The target is the hybrid cluster protein-associated redox disulfide domain from Eubacteriales; the sequence shown may be one domain of a longer protein.

Target sequence: MKKIDKHMTVTEILAVDPIIANILSGQGMNCLFCGAAVNETLEEACLVHGIEGERIDLLVAQINDFLGVPEGAEDTCI

The binder is an antibody Fv, a heavy-chain and a light-chain variable domain, with residues numbered sequentially along each chain.

Starting design: VH: QVQLQQSGSEMARPGASVKLPCKASGDNFTYSLLHWVKQRHGHGPEWIGNIVPGPGFTNYAEKFKNKVTLTVDRSSRTVYMHLSRLTSEDSAVYYCTREGSFPFLEYWGQGTSLTVSS VL: DILMTQTPLSLPVSLGDQASISCRSSQNLLESNGISYLEWYLQRPGQSPKLLIYKASDRASGVPDRFSGSGSGTDFTLKISRVEAEDLGIYYCFQDSFGPFTFGGGTKLEIK

Predicted structure:
Amino acid sequence: MKKIDKHMTVTEILAVDPIIANILSGQGMNCLFCGAAVNETLEEACLVHGIEGERIDLLVAQINDFLGVPEGAEDTCI
Amino acid sequence: QVQLQQSGSEMARPGASVKLPCKASGDNFTYSLLHWVKQRHGHGPEWIGNIVPGPGFTNYAEKFKNKVTLTVDRSSRTVYMHLSRLTSEDSAVYYCTREGSFPFLEYWGQGTSLTVSS
Amino acid sequence: DILMTQTPLSLPVSLGDQASISCRSSQNLLESNGISYLEWYLQRPGQSPKLLIYKASDRASGVPDRFSGSGSGTDFTLKISRVEAEDLGIYYCFQDSFGPFTFGGGTKLEIK
Repeated sequence: MKKIDKHMTVTEILAVDPIIANILSGQGMNCLFCGAAVNETLEEACLVHGIEGERIDLLVAQINDFLGVPEGAEDTCI
Repeated sequence: QVQLQQSGSEMARPGASVKLPCKASGDNFTYSLLHWVKQRHGHGPEWIGNIVPGPGFTNYAEKFKNKVTLTVDRSSRTVYMHLSRLTSEDSAVYYCTREGSFPFLEYWGQGTSLTVSS
Repeated sequence: DILMTQTPLSLPVSLGDQASISCRSSQNLLESNGISYLEWYLQRPGQSPKLLIYKASDRASGVPDRFSGSGSGTDFTLKISRVEAEDLGIYYCFQDSFGPFTFGGGTKLEIK
């Protein structure tokens, strides 16, 4: 099963599943859409955007819960 | 072409709940963030929250966390905004809006006018 | 929450005039990639908002070149080189760098 953690770089996270970019954009991390490589860790990017402490851990847990959904459940209800 | 269809007008009594649809046409439904915006008459717009329709992942402004729930019906390509415990302060035009190729609010519905009165 | 302050609140003009609208954010909007995620919208009477400018200075598709955006960080400006009747309405700036995303209070462009 694919998982992420807050110490991974944004680039590493996007390699896990491209939809994570869209999830993070909902939080305001739009730099992911510029085509420039991002060397920040997820934790660092979150801090810049005012997401700290337990809120980072909650975000990571929510993304990992989504990544636990079986592949192929895209445009249809499960 | 991307189009967002909303209902024109909704009426409700104080204390009730309402469910406002936004039906999306065009490509990229799964990945494109869909946002909701509130605009009271004579006021500027307020961002309510957004949803990634594929995973159903949602974000809300703190002001709306206990008022609004966003859901998606993927088979009908429709996002719903649920408003609960309605008051006169909820009377407004509600827009759904979708990102285009970049994360900007490029496509807008025509808005739903909600009137909450006794 | 980031406060977006627009000035002026109302801008009366004659057709053909140059117009300039200011937007100031309470926090620096500059991202690590060098981009400020600041948009300008026009809302004509009875219509939905329409995107004019994104990333502070880039014109959206179909937007005339008489519209130009400038600024970075906290101070942003929208300029209209020659106001036309279709340009009348309320202009809003919007930031989507930091959640919750926020609009400015608006600037009404109207005929004298």

Where does it sit? On a mostly helical surface of the target. The heavy chain covers a greasy patch around target Ile19, Ile23, Leu59, Ile63 and Phe66, and reaches the polar turn at target Gly26 and Gln27. The light chain covers target Asn30, Cys31, Cys34 and His49. The structures and the direction of each binding change are computed predictions, not confirmed by any measurement.

## Light-chain Phe98 to Ser

How does light-chain p.Phe98Ser look for binding? Phe98, in the third light-chain CDR, rests its aromatic ring against target His49. The replacement is a small, polar side chain.

Result: Unremarkable, with predicted binding unchanged. The current lead remains the starting design. Ser98 only grazes target Gly28 and His49, so the ring's contact with His49 probably contributes little here.

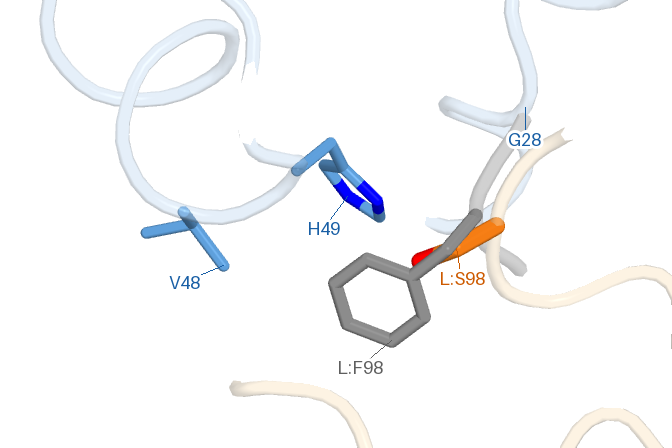
Close-up of light-chain p.Phe98Ser, with the old side chain in gray, the new one in orange and target Gly28, Val48 and His49 in blue. Each close-up shows one of several predicted models, with close polar atoms joined by dashes; a bond that most other predictions lack is treated as absent in the text.

## Heavy-chain Pro55 to Ser

What consequence does heavy-chain p.Pro55Ser have for the binding of the binder to the target? Pro55, in the second heavy-chain CDR, lies against target Ile19, Ile23 and Phe66. Serine is smaller and more polar.

Result: None that the prediction can see; the current lead stays as it was. Ser55 keeps only Phe66, while heavy-chain Leu33 moves its contact from target Ser25 and Gly26 to Asn22. The loss of greasy contact is apparently tolerated, though the contacts don't show why.

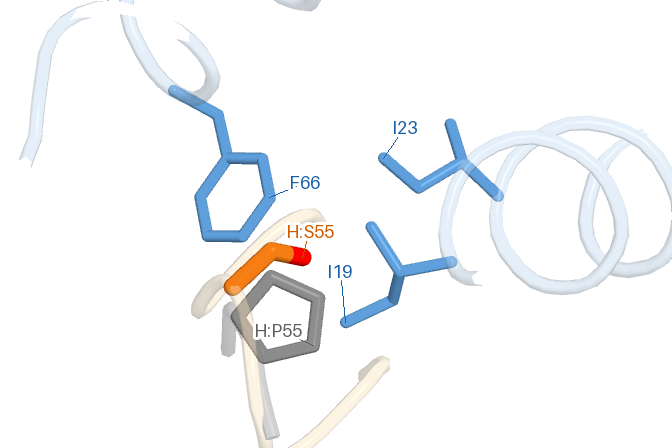
Close-up of heavy-chain p.Pro55Ser, with target Ile19, Ile23 and Phe66.

## Heavy-chain Pro103 to Tyr

Quick question: does heavy-chain p.Pro103Tyr make the binder bind the target better? Pro103, in the third heavy-chain CDR, touches target Asn30. The replacement brings a much larger aromatic side chain with a hydroxyl.

Result: No, binding is predicted to stay about the same, and the current lead is kept. Tyr103 has no lasting contact with the target, and heavy-chain Val52 lets go of target Ile19. The extra size likely goes unused because it finds no partner.

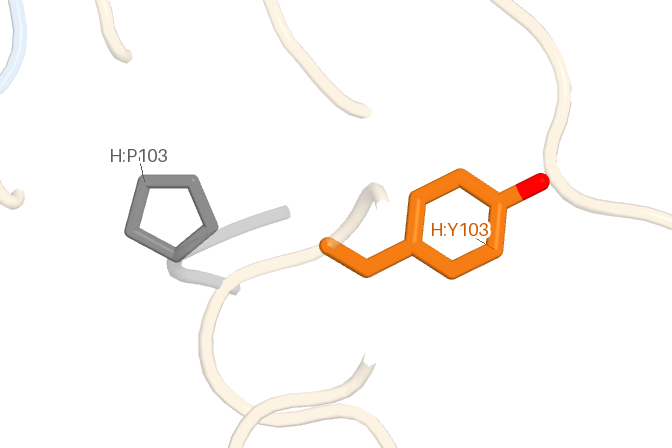
Close-up of heavy-chain p.Pro103Tyr, with the old binder laid onto the new pose and no target residue close enough to be drawn.

## Light-chain Phe98 to Tyr

How would light-chain p.Phe98Tyr change the interaction with the target? The current lead still has Phe98 against target His49. This candidate keeps the aromatic ring and adds a hydroxyl.

Result: It likely wouldn't change it, so the current lead stands. Tyr98 still rests on His49, while light-chain Asn33 loses its contact with target Cys34. With serine also predicted to be neutral here, the position seems insensitive to both ring and hydroxyl.

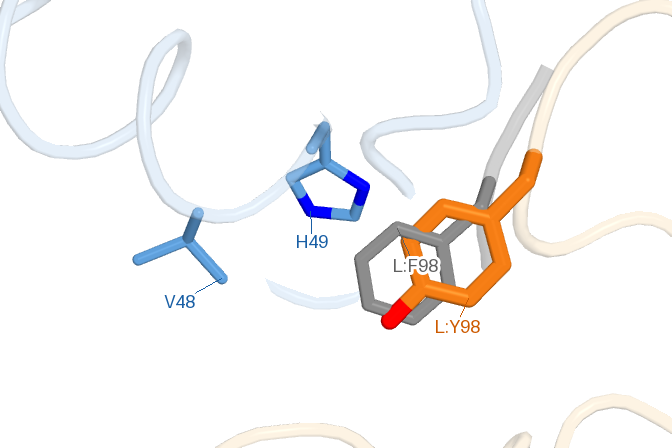
Close-up of light-chain p.Phe98Tyr, with target Val48 and His49.

## Light-chain Ser97 to Tyr

Does light-chain p.Ser97Tyr weaken or strengthen binding to the target? Ser97, in the third light-chain CDR, makes only slight contact with target Gly28, Met29, Asn30 and His49. Tyrosine is far larger and aromatic.

Result: Strengthens, according to the prediction, and this candidate becomes the current lead. Tyr97 lies against target Cys31, and its backbone hydrogen-bonds with the backbones of Asn30 and Cys31. On the heavy chain, the backbone of Thr58 gains a hydrogen bond to target Gln27, though Val52 loses Asn22. The larger side chain probably helps by covering surface that serine leaves open.

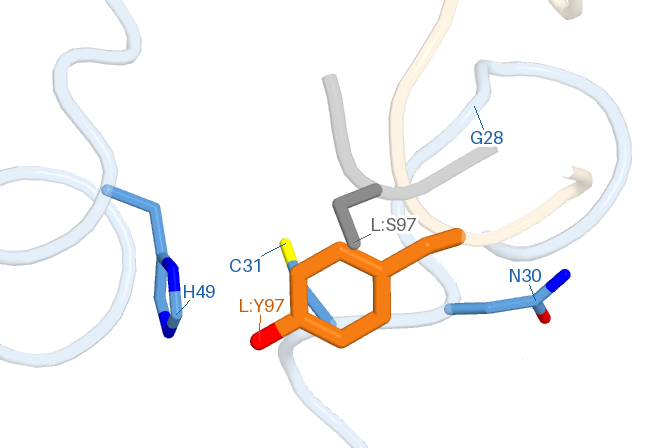
Close-up of light-chain p.Ser97Tyr, with target Gly28, Asn30, Cys31 and His49.

## Heavy-chain Pro55 to Leu

How does heavy-chain p.Pro55Leu look for binding? In the current lead, which carries light-chain Tyr97, Pro55 still covers target Ile19, Ile23 and Phe66. Leucine is also greasy, but bulkier.

Result: Poor; binding is predicted to deteriorate badly, and the current lead is retained. The model does not settle on a trustworthy arrangement, so there are no new contacts to read. Since the smaller serine was tolerated in the starting design, leucine's bulk may be the trouble.

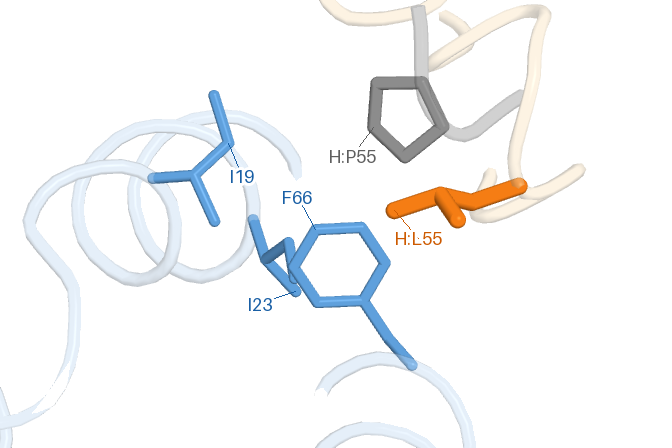
Close-up of heavy-chain p.Pro55Leu, with target Ile19, Ile23 and Phe66.

## Heavy-chain Phe57 to Ser

What consequence does heavy-chain p.Phe57Ser have for the binding of the binder to the target? Phe57, in the second heavy-chain CDR, meets target Ile23, Leu59, Gln62, Ile63 and Phe66. The replacement removes the ring and leaves a small polar group.

Result: Binding becomes far weaker in the prediction, and the current lead is unchanged. Again no reliable placement emerges. A likely reason is that serine cannot fill the greasy area that phenylalanine covers.

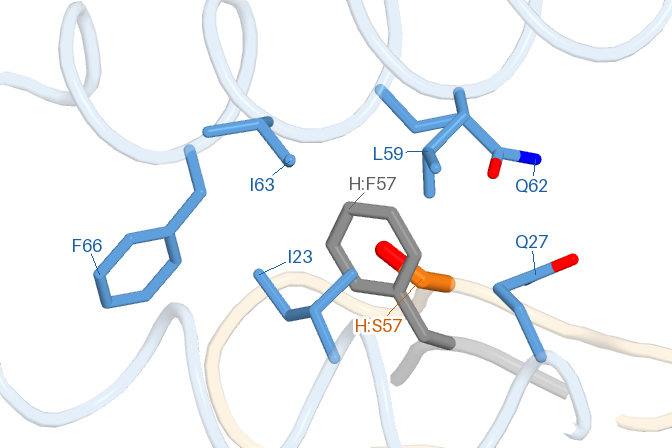
Close-up of heavy-chain p.Phe57Ser, with target Ile23, Gln27, Leu59, Gln62, Ile63 and Phe66.

## Heavy-chain Asn59 to Leu

Quick question: does heavy-chain p.Asn59Leu make the binder bind the target better? Asn59, in the second heavy-chain CDR, hydrogen-bonds through its side chain to the backbones of target Gly26 and Gln27, and also rests on Gln27. Leucine gives up those hydrogen bonds for a greasy side chain.

Result: Yes, binding is predicted to go up, and the current lead now carries heavy-chain Leu59 with light-chain Tyr97. Leu59 lies against both Gly26 and Gln27. Greasy contact seems to more than repay the lost hydrogen bonds.

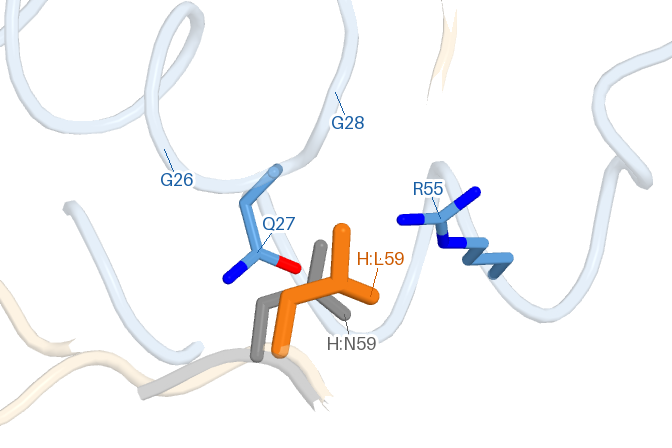
Close-up of heavy-chain p.Asn59Leu, with target Gly26, Gln27, Gly28 and Arg55.

## Light-chain Tyr37 to Phe

How would light-chain p.Tyr37Phe change the interaction with the target? Tyr37, in the first light-chain CDR, sits against target Asn30. The replacement removes only the hydroxyl.

Result: It likely wouldn't change it, and the current lead stays. Phe37 keeps Asn30 and adds target Cys34, while light-chain Tyr97 loses its backbone hydrogen bond with Asn30. The ring, which both residues share, probably does most of the work.

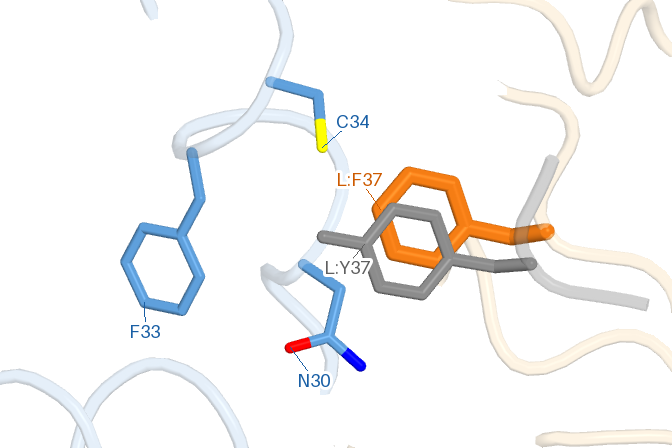
Close-up of light-chain p.Tyr37Phe, with target Asn30, Phe33 and Cys34.

## Heavy-chain Leu59 to Asp

Does heavy-chain p.Leu59Asp weaken or strengthen binding to the target? Leu59 of the current lead covers target Gly26 and Gln27. Aspartate is shorter and negatively charged.

Result: Weakens, and by a wide margin in the prediction, so the current lead keeps Leu59. Asp59 only brushes Gly26 and Gln27. Further away, heavy-chain Phe57 loses target Leu59, light-chain Glu31 loses Cys34 and light-chain Tyr97 loses its hydrogen bond with Asn30. Since neutral asparagine was workable here, the charge is a likely culprit.

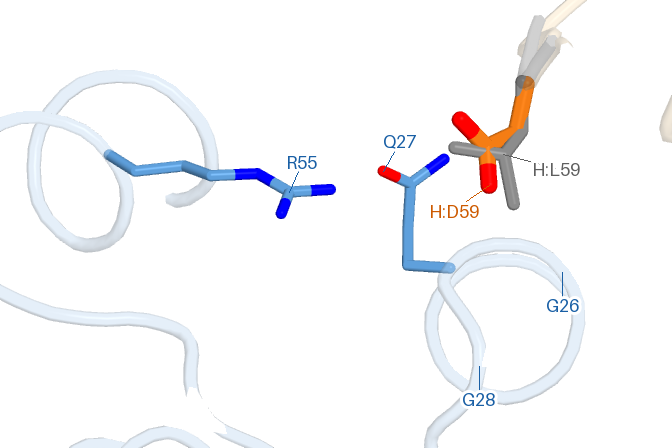
Close-up of heavy-chain p.Leu59Asp, with target Gly26, Gln27, Gly28 and Arg55.

## Heavy-chain Tyr31 to Ser with Glu99 to Asp

How does heavy-chain p.Tyr31Ser/p.Glu99Asp look for binding? Tyr31, in the first heavy-chain CDR, rests on target Ile19, and its backbone hydrogen-bonds to Asn22. Glu99, in the third, scarcely meets Asn22. One replacement removes a large ring; the other shortens an acid while keeping its charge.

Result: Promising: binding is predicted to improve, and both replacements enter the current lead. Ser31 keeps the backbone hydrogen bond to Asn22 but loses Ile19, and Asp99 has no lasting contact. These contacts don't explain the gain, and it can't be assigned to either replacement alone.

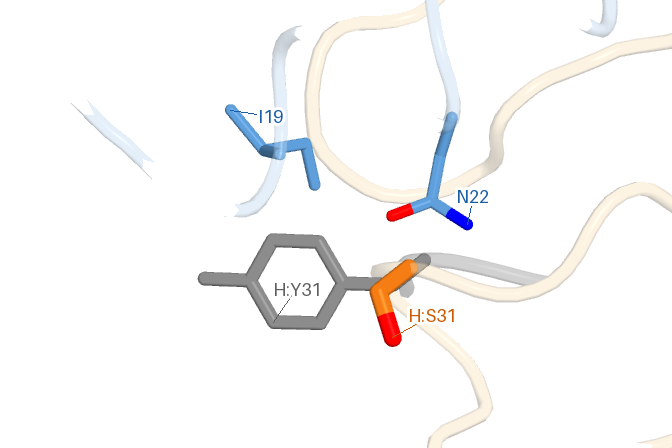
Close-up of heavy-chain p.Tyr31Ser, with target Ile19 and Asn22.

## Heavy-chain Leu59 to Ile

What consequence does heavy-chain p.Leu59Ile have for the binding of the binder to the target? Leu59 still covers target Gly26 and Gln27. Isoleucine is equally greasy and about the same size, but branches closer to the backbone.

Result: Binding becomes much weaker in the prediction, and the current lead holds. No dependable arrangement is found. Greasiness alone is evidently not enough; the shape of the side chain may matter.

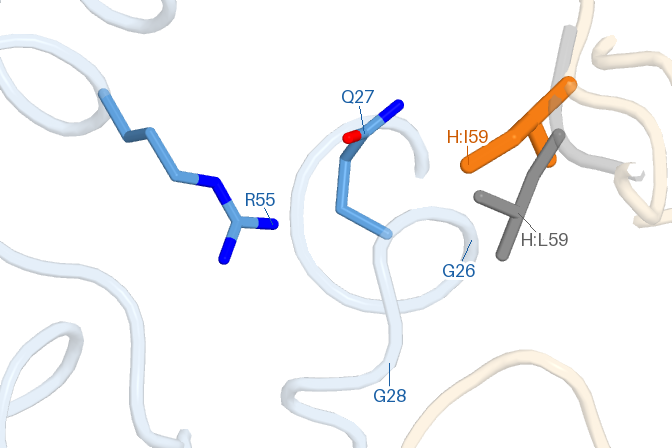
Close-up of heavy-chain p.Leu59Ile, with target Gly26, Gln27, Gly28 and Arg55.

## Light-chain Tyr37 to Phe, in the newer lead

Quick question: does light-chain p.Tyr37Phe make the binder bind the target better now that heavy-chain Ser31 and Asp99 are present? Tyr37 again rests on target Asn30, and the replacement again removes only a hydroxyl.

Result: No, binding is predicted to stay about the same, and the current lead keeps Tyr37. Phe37 rests on Asn30 just as tyrosine does, which again suggests that the hydroxyl adds little.

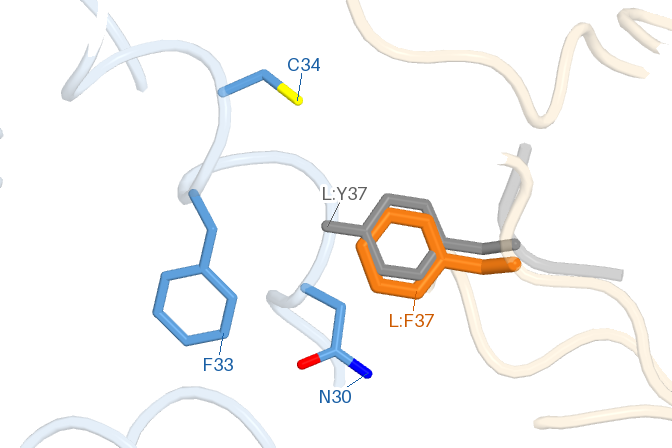
Close-up of light-chain p.Tyr37Phe in the newer lead, with target Asn30, Phe33 and Cys34.

## Light-chain Asn33 to Ser

How would light-chain p.Asn33Ser change the interaction with the target? In the current lead Asn33, in the first light-chain CDR, has only a faint contact with target Cys34 and Gly35. Serine is smaller but still polar.

Result: It likely wouldn't change it, and the current lead is kept. Ser33 has no lasting contact with the target. There was probably little to lose.

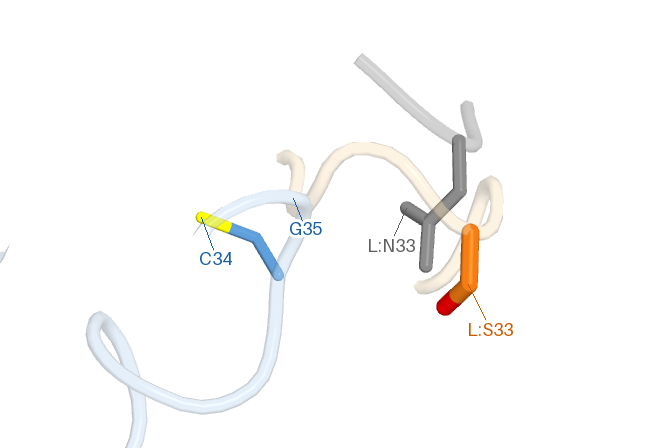
Close-up of light-chain p.Asn33Ser, with target Cys34 and Gly35.

## Heavy-chain Leu59 to Val

Does heavy-chain p.Leu59Val weaken or strengthen binding to the target? Leu59 covers target Gly26 and Gln27. Valine is greasy too, but smaller, and branches next to the backbone.

Result: Weakens, severely so in the prediction, and the current lead keeps Leu59. Val59 holds Gln27 but not Gly26, and light-chain Tyr97 loses its backbone hydrogen bond with Cys31. Like isoleucine, valine probably has the wrong shape for this spot.

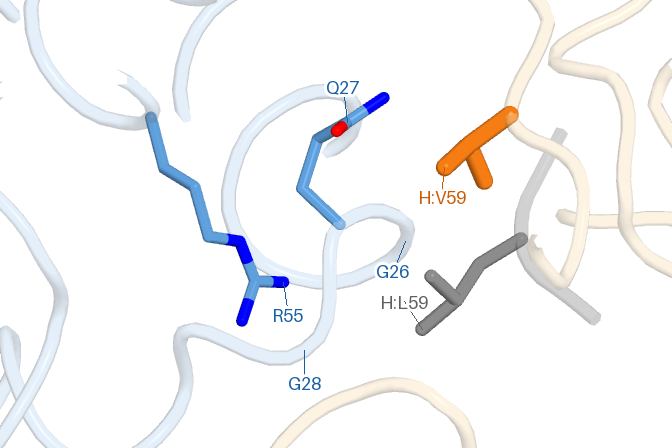
Close-up of heavy-chain p.Leu59Val, with target Gly26, Gln27, Gly28 and Arg55.

## The final design

Which candidate comes out best? The one carrying light-chain p.Ser97Tyr and heavy-chain p.Asn59Leu and p.Tyr31Ser/p.Glu99Asp. It is predicted to bind far better than the starting design, with moderate confidence in the modelled interface.

Final design: VH: QVQLQQSGSEMARPGASVKLPCKASGDNFTSSLLHWVKQRHGHGPEWIGNIVPGPGFTLYAEKFKNKVTLTVDRSSRTVYMHLSRLTSEDSAVYYCTRDGSFPFLEYWGQGTSLTVSS VL: DILMTQTPLSLPVSLGDQASISCRSSQNLLESNGISYLEWYLQRPGQSPKLLIYKASDRASGVPDRFSGSGSGTDFTLKISRVEAEDLGIYYCFQDYFGPFTFGGGTKLEIK

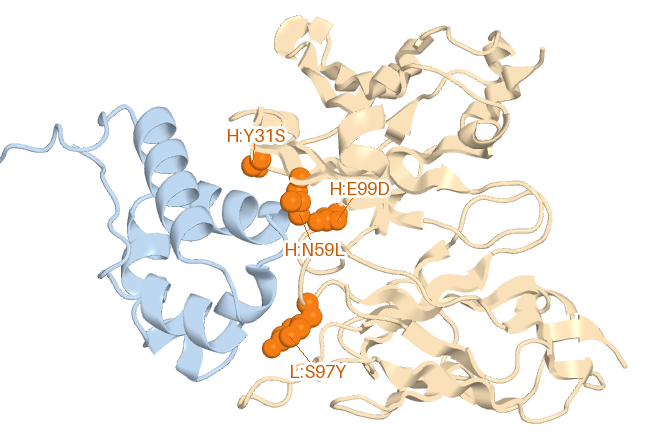
The whole final complex, with the target in pale blue, the binder in pale orange and the side chains that differ from the start as orange spheres.

## What this target wants from a binder

Which positions carry the interface? The predictions point first to the second heavy-chain CDR. They favor a large aromatic at heavy-chain 57, over target Ile23, Leu59, Gln62 and Ile63; serine there is strongly disfavored. At heavy-chain 59, against target Gly26 and Gln27, they favor leucine. Asparagine is workable, but aspartate, isoleucine and valine are all to be avoided. At heavy-chain 55, proline suits the patch formed by target Ile19, Ile23 and Phe66; serine looked neutral in the starting design, while leucine was heavily penalized in a later lead.

What should the light chain offer? Tyrosine at 97, beside target Asn30 and Cys31, is favored over serine. An aromatic at 37 suits target Asn30, with or without the hydroxyl.

Where is there freedom? Light-chain 33 accepts serine. Light-chain 98 and heavy-chain 103 also look tolerant, though they were tested only in the starting design. Serine at heavy-chain 31 and aspartate at 99 are favored as a pair, and their separate effects remain unknown.